Nanobody design against an Oceanospirillaceae DnaJ domain-containing protein

The target was a DnaJ domain-containing protein from Oceanospirillaceae. Its site was mostly helical, with aromatic, aliphatic and charged side chains and some contribution from loops.

Target sequence: MHNPIIAIALATLRKHPTGFDEYTLIKAAEFAGIFDAINSPPELALFQKHFLTMNALYQLQASFWEDEQLYLSISAMHIYLESHLETHLETQHINAADFISSDTTTQTLPQQSRNEALSSYYLDWSQYDNADEASVSQLLNSFWERFLNPQQYNEALAVLEISEQSPDKITIKRQFRQLAAQHHPDKGGDPDTFIAIREAYELLT

Starting nanobody: QLQLVESGGGLVQAGGSMRLSCAASRNIEFANMGWHRQAPGKQRELVAKILLDSTSYADSVKGRFTISRDNTKNTVYLQMNSLKVEDTAVYYCAAGPTFFLFGYWGQGTQVTVSS

The two are predicted to dock like this:
């Protein structure tokens, strides 16, 4: 399905070579009139704008990887195109065979384990089509209730196998990456366990 | 990272007014923003929240408190009128999880209402 935000996202990437946040892209699309036909109540309209924006980004991510072997990194606060083809230069890798950087490998990995669940969600137009005011409002309220529940915070730490009561973000991120890799559905992991790990990470960061 | 810094707390006499501010380090226009409070020995409770132009309030403060935002300053406000001793608490600004933000808390500001 054609998404008119794709062209705007490309222009935004050119304007911001070190990246931008989702807010920047939503405002650019708004200025271009993309959202003028949205007459929904405020919470549903916000969901619709968010979904259309992320749909465009995940379509671009697939195209960049398939057509150019470039990775578009997508998060709410930082969207950028990784330019790491040079990190795999044969002379550097040959001379540093025991030097393989996890950062370089992670940055050039296919979209599989890093973004699969999010990509599947945002590329599924039924999520957009089936949303209504009540379901979106309930979802946003459930986000608040889970965020405000101290027991849920402690349960999130337990899901990530963190015994420390106030771990720093480095500890949380390291534990998430380790468990997410271990339980990824692509490697035979239980999808419900993988989702729980990601939800715990999102709650804690 | 999003940082939230509350200000405007202090001592106020019952019946008085006070305005709390929450300055955010990044744009919060699309964030679900809220004020919460924790009285001594009590659990933290939602006082007011705002998403876009939609607001809601706890029954205990409805009609007395007003939440608002100024997106040009990345700031959320809590105007508190007709304060009561039971409004004494640490007040926390929060950016709640949404579709594109994780949840964040401020460090809190003390409000003490004396009779």
């Amino acid at each position: 399905m054609h998404n008119p935000i794709i062209a705007i996202a490309l222009a935004t990437l050119r304007k911001h070579p070190t990246g931008f946040d989702e807010y920047t892209l939503i405002k650019a699309a708004e200025f271009a009139g993309i959202f003028d036909a949205i007459n929904s109540p405020p919470e549903l309209a916000l969901f619709q704008k968010h979904f259309l924006t992320m749909n465009a980004l995940y379509q671009l991510q697939a195209s960049f990887w398939e057509d150019e072997q470039l990775y578009l990194s997508i998060s709410a606060m930082h969207i950028y195109l990784e330019s790491h083809l040079e990190t795999h230069l044969e002379t550097q890798h040959i001379n540093a065979a025991d030097f393989i950087s996890s950062d370089t490998t992670t940055q050039t990995l296919p979209q599989q384990s890093r973004n699969e669940a999010l990509s599947s969600y945002y590329l599924d137009w039924s999520q957009y089509d089936n949303a209504d005011e009540a379901s979106v409002s309930q979802l946003l309220n459930s986000f608040w209730e889970r965020f405000l529940n101290p027991q849920q915070y402690n349960e999130a730490l337990a899901v990530l196998e963190i015994s420390e009561q106030s771990p720093d973000k480095i500890t949380i991120k390291r534990q998430f990456r380790q468990l997410a890799a271990q339980h990824h559905p692509d490697k035979g992991g239980d999808p419900d366990t993988f989702i729980a790990i990601r939800e715990a990470y999102e709650l804690l960061t | 990272q999003l940082q939230l810094v509350e200000s405007g707390g202090g001592l106020v006499q019952a019946g008085g007014s006070m305005r709390l501010s929450c300055a955010a380090s990044r744009n919060i226009e699309f964030a679900n923003m809220g004020w919460h409070r924790q009285a001594p020995g009590k659990q933290r409770e939602l006082v007011a929240k705002i998403l876009l132009d939609s607001t809601s309030y706890a029954d205990s403060v409805k009609g007395r408190f007003t939440i608002s935002r100024d997106n040009t300053k990345n700031t959320v406000y809590l105007q508190m009128n007709s304060l009561k001793v039971e409004d004494t608490a640490v007040y926390y600004c929060a950016a709640g999880p949404t579709f594109f933000l994780f949840g964040y808390w401020g460090q809190g500001t003390q409000v003490t209402v004396s009779s």

All structures and binding effects here were computed, and none was measured. Each step made swaps in the working design, the best nanobody so far. Numbering is sequential along each chain, not by an antibody scheme.

Step 1. F30Y/F100G changed two rings: F30 in CDR1 lay against target Y23, I26, K27 and L46, and F100 in CDR3 against target E22 and H50. Predicted binding worsened. The variant could not be placed reliably, so the cause is uncertain, though glycine could not have supplied the lost ring's packing.

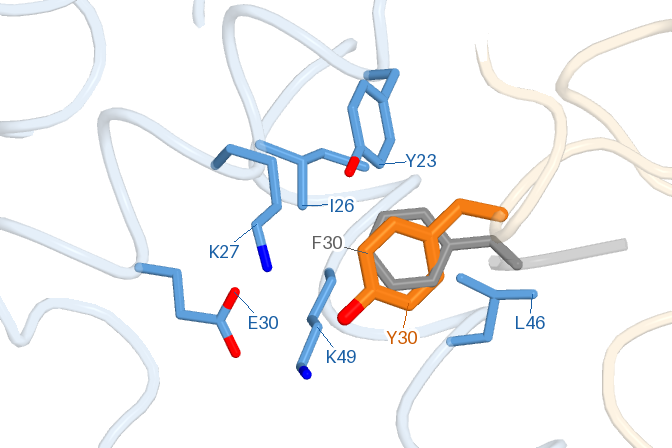
F30Y near target Y23, I26, K27 and L46, with the old side chain gray, the new one orange and target residues blue. Each close-up shows one of several predicted models, with close polar atoms joined by dashes; the discussion ignores those that don't recur across predictions.

Step 2. E29D/N32L altered CDR1, where E29 had a salt bridge to target K27 and a hydrogen bond to target Y23, and N32 hydrogen-bonded to target W144. Against the working design, the pair was predicted to give a much poorer binder. No dependable complex emerged. Aspartate may have fallen short of its partners, and leucine's side chain cannot hydrogen-bond.

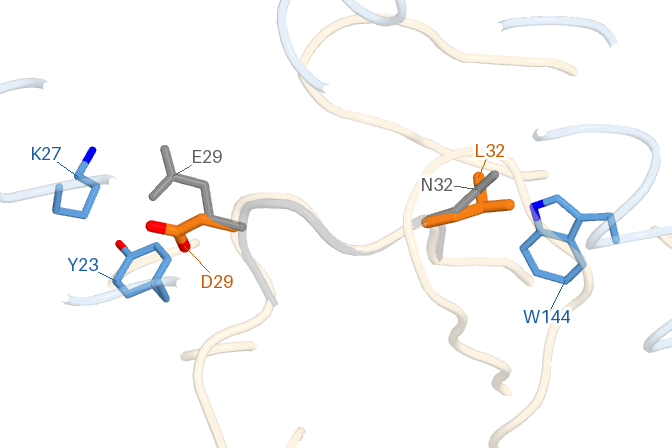
E29D/N32L laid onto the earlier pose, beside target Y23, K27 and W144.

Step 3. R26K/N32Y/F99R replaced R26, salt-bridged to target D21; N32, on target W144; and F99, nestled among target F47, H50, V136, L139, L140 and F143. Calculations indicated that these swaps strongly disfavored complex formation. The new contacts could not be assigned, but putting a charge into a hydrophobic pocket was a plausible cost.

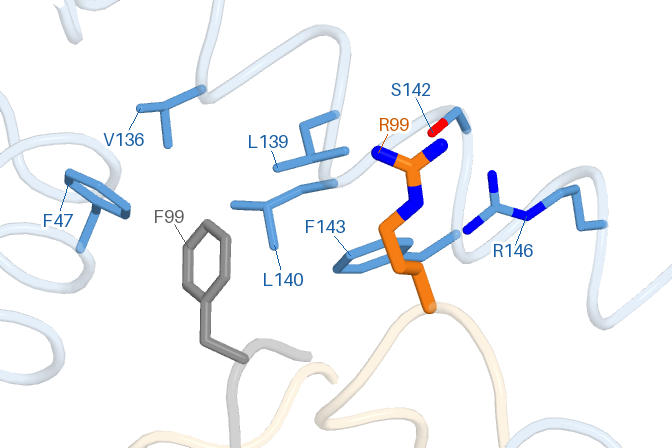
F99R laid onto the earlier pose, among target F47, V136, L139, L140 and F143.

Step 4. F100H/G103M changed the ring beside target E22 and H50 and a glycine that grazed target F147. Predicted binding improved greatly, and this became the working design. H100 hydrogen-bonded to target E22 and rested on target H50 and A76, while M103 covered target F143, W144 and F147. A polar ring probably suited the acid, and methionine the aromatic patch, but neither swap was isolated and the whole nanobody shifted.

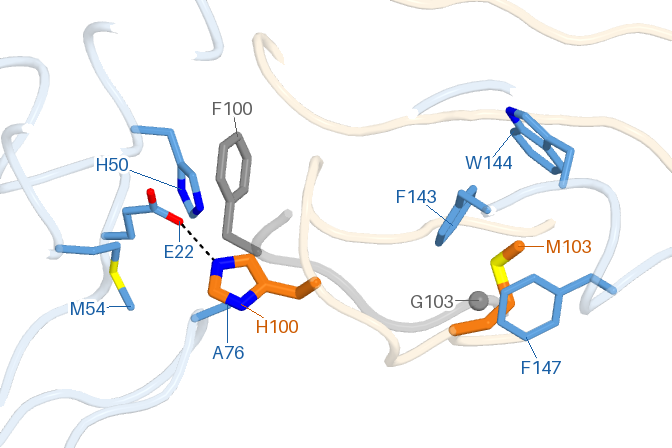
F100H/G103M with target E22, H50, A76, F143, W144 and F147.

Step 5. L101P/F102N replaced L101, which brushed target R146 and F147, and F102, which leaned on target K169. The pair was predicted to make a better binder and was kept. The P101 backbone hydrogen-bonded to target R146, N102 to the backbone of target T205, and binder H36 to that of target F147. These bonds, perhaps with a stiffer loop, may have outweighed some lost packing by binder M103.

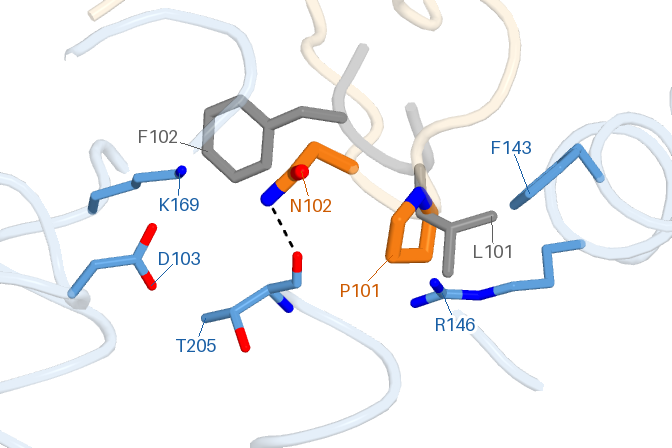
L101P/F102N with target F143, R146, K169 and T205.

Step 6. H100G/P101L removed the histidine contacting target E22, H50, M54 and A76, and the proline bonded to target R146. In the calculations, this strongly disfavored the complex. G100 only skimmed target F143, and L101 met target F143 and R146 without the hydrogen bond. Emptying the histidine's site was the likeliest cost.

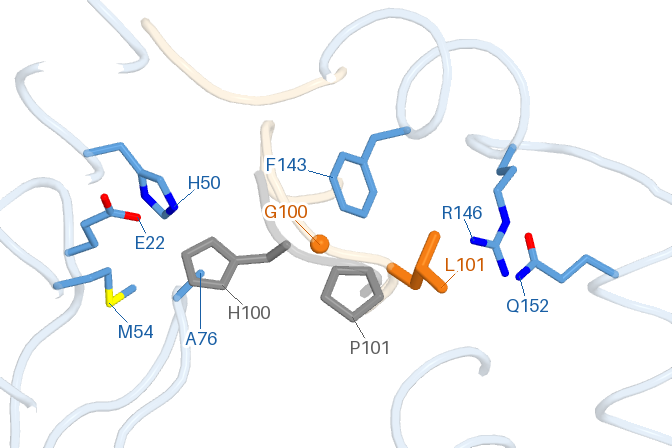
H100G/P101L with target E22, H50, M54, A76, F143 and R146.

Step 7. S56N/G96N/T98S changed S56 in CDR2 and G96 in CDR3, neither in steady contact, and T98, which touched target L46. Modelled binding improved, and all three swaps were carried forward. N96 settled against target W144, as did binder H36 and M103, while S98 made only light contact and N56 still had no steady partner. Fuller enclosure of the tryptophan may explain the gain.

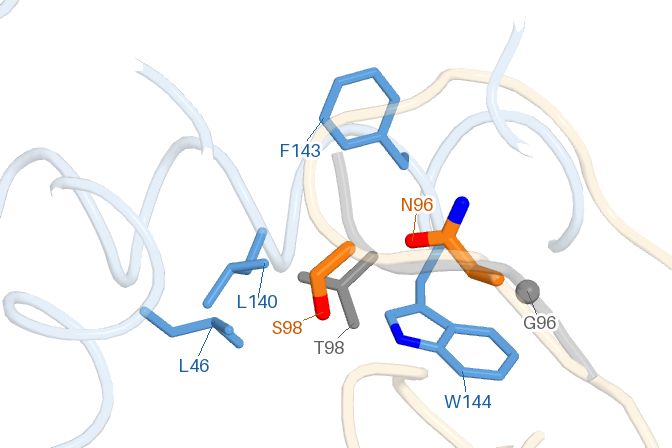
G96N/T98S with target L46, L140, F143 and W144.

Step 8. R26Q/S98R/N102G replaced the arginine paired with target D21 and two lightly engaged residues, S98 near target L46, H50 and L140, and N102 near target T205. A much poorer binder was predicted. Q26 traded the salt bridge for a hydrogen bond, R98 lay against target L46 and L140, and G102 made only glancing contacts. Binder E29 also lost its salt bridge, so weaker charge pairing and an arginine among leucines may both have hurt.

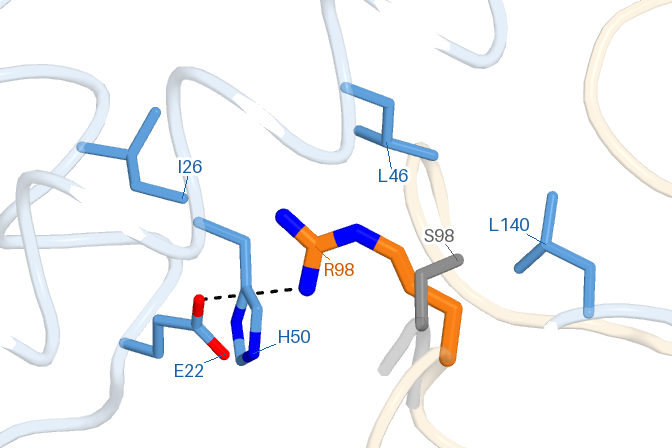
S98R with target E22, L46, H50 and L140.

Step 9. R26K/P101T changed the same arginine and P101, which now rested on target F143. Calculations indicated that the pair disfavored complex formation. K26 touched target M77 but made no bridge to target D21, and T101 hardly reached the target. Binder H100 lost its bond to target E22, and new bonds from binder S98 to target E22 and H50 apparently did not compensate.

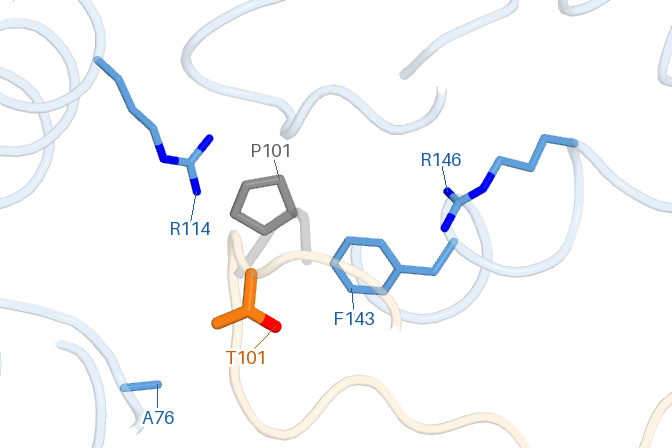
P101T with target A76, R114, F143 and R146.

Step 10. H100G/P101V/M103G altered the CDR3 residues lying on target E22 and H50, on target F143, and on target W144 and F147, respectively. Predicted binding worsened sharply. The V101 backbone hydrogen-bonded to target R146, but both glycines made only faint contact. Stripping two well-packed side chains probably dominated.

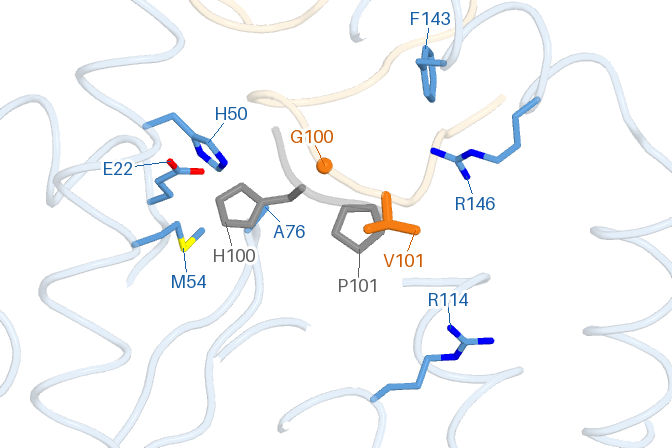
H100G/P101V with target E22, H50, M54, F143 and R146.

Step 11. N32Y/Y104Q replaced N32, against target W144, and Y104 in CDR3, against target M77. The result was expected to bind far less well than the working design. Y32 contacted target L140 and W144, and Q104 hydrogen-bonded to target K169 and the T205 backbone. Binder framework residues L2, H36 and Q43 lost contacts, suggesting that the nanobody sat less snugly despite its new bonds.

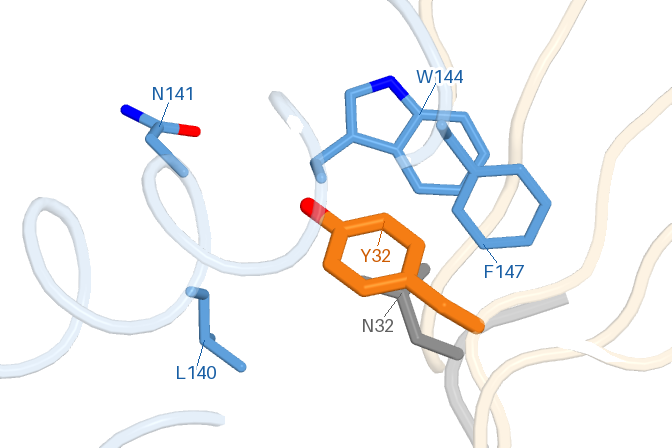
N32Y with target L140, N141, W144 and F147.

Step 12. F30Y/S98T/H100G changed F30 on the patch around target Y23, S98 near target L46, and H100, bonded to target E22. The combination was calculated to disfavor the complex strongly. Y30 kept its neighbors except target K27, T98 touched target E22, and G100 lost the histidine's contacts. That loss probably mattered most, as the other swaps were conservative.

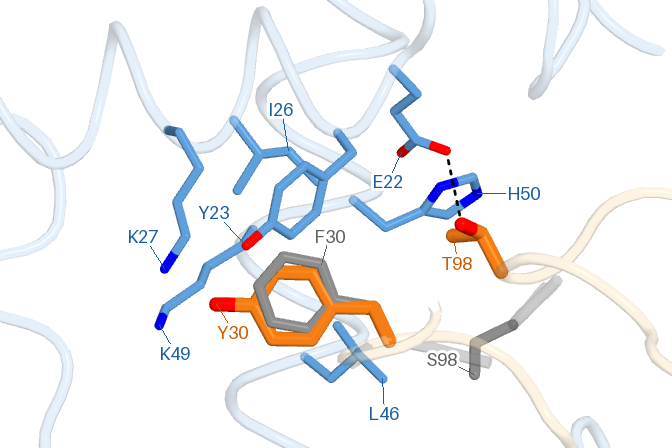
F30Y/S98T with target E22, Y23, I26, K27 and L46.

Step 13. F99V/M103I put branched side chains in place of F99, in the hydrophobic pocket, and M103, on target W144 and F147. Computed binding became much worse. V99 retained target F47, H50 and L140 but lost target L46, V136 and L139. Since I103 still covered the aromatic patch, an underfilled pocket was the likelier cause.

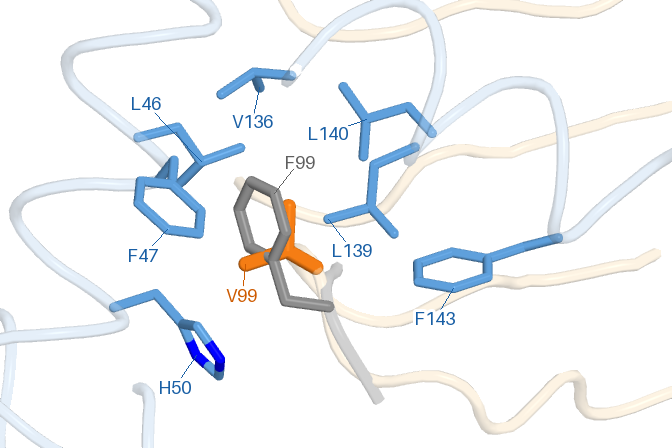
F99V with target L46, F47, H50, V136, L139 and L140.

Step 14. P97D/S98H replaced P97, which sat on target A76 and M77, and the loosely engaged S98. The swaps were predicted to leave a poorer binder. H98 hydrogen-bonded to target E22 and met target L46 and H50, but D97 brought a negative charge close to that same glutamate. Repulsion may have outweighed the added contacts.

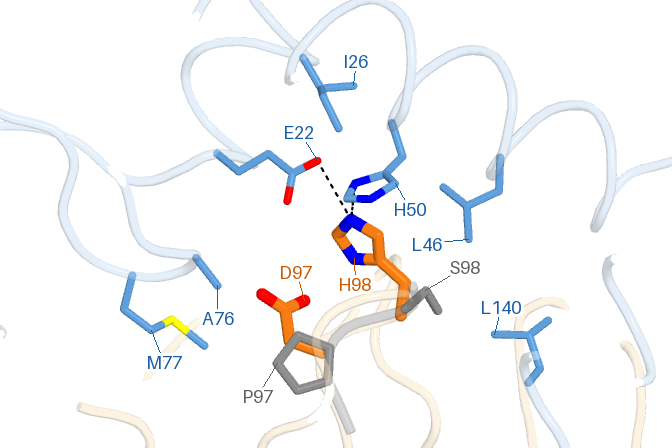
P97D/S98H with target E22, L46, H50, A76 and M77.

Step 15. R26K/H100A changed the binder's partners for target D21 and E22. Calculations indicated less favorable complex formation. K26 merely brushed target M77, and A100 target A76 and F143. Losing the interactions with both acids was the probable reason.

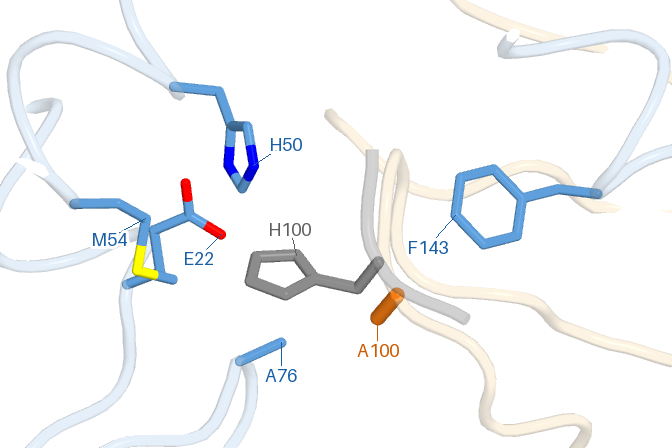
H100A with target E22, H50, M54, A76 and F143.

Step 16. N32D/S54P replaced N32, on target W144, and S54 in CDR2, which grazed target E43. Predicted binding worsened greatly. D32 stayed on the tryptophan and P54 had no steady partner, so the contacts do not explain the drop. A partly buried charge or a strained CDR2 might.

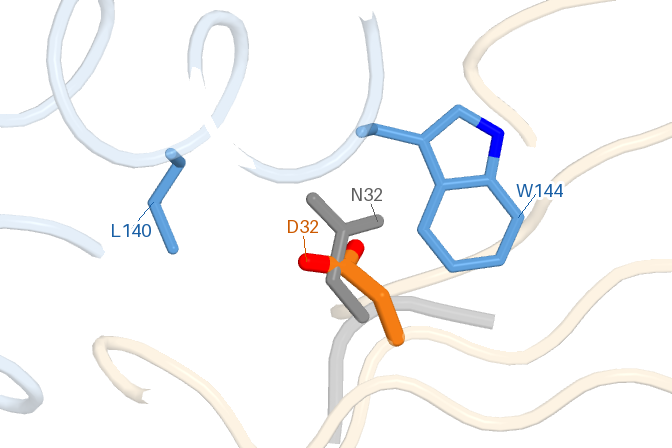
N32D with target L140 and W144.

The best design overall came from step 7. It carried S56N/G96N/T98S/F100H/L101P/F102N/G103M, had a confidently modelled interface, and was predicted to bind far better than the start.

Final sequence: QLQLVESGGGLVQAGGSMRLSCAASRNIEFANMGWHRQAPGKQRELVAKILLDSTNYADSVKGRFTISRDNTKNTVYLQMNSLKVEDTAVYYCAANPSFHPNMYWGQGTQVTVSS

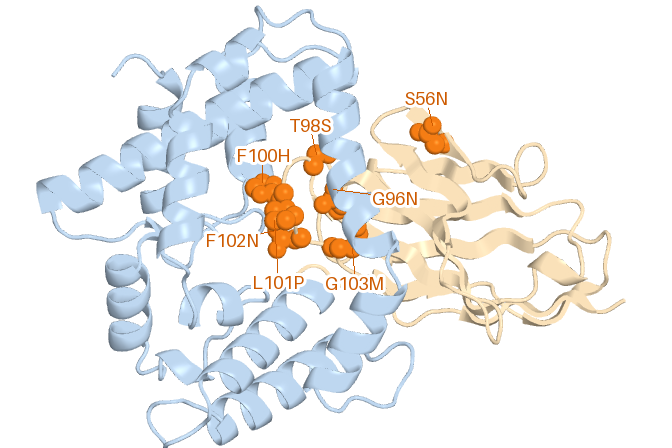
The final complex, with the target pale blue, the binder pale orange and side chains that differ from the start as orange spheres.

The predictions favored an interface centered on CDR3, although each position's role is inferred from grouped swaps. They favored a large hydrophobic ring at binder position 99, in the pocket around target F47 and L140, and histidine at binder position 100 to pack and hydrogen-bond beside target E22. Binder N32, N96 and M103 supplied uncharged cover for target W144, and binder P97 and P101 gave compact packing on target A76, M77 and F143. In CDR1, the preferred designs kept R26 and E29 for salt bridges to target D21 and K27, and F30 against target Y23 and I26.

The predictions went against variants that shrank binder positions 99 or 100, put arginine at 98 or 99, placed an acid near target E22, or replaced binder R26 or N32, even with a similar residue. New hydrogen bonds did not reliably make up for lost packing or salt bridges.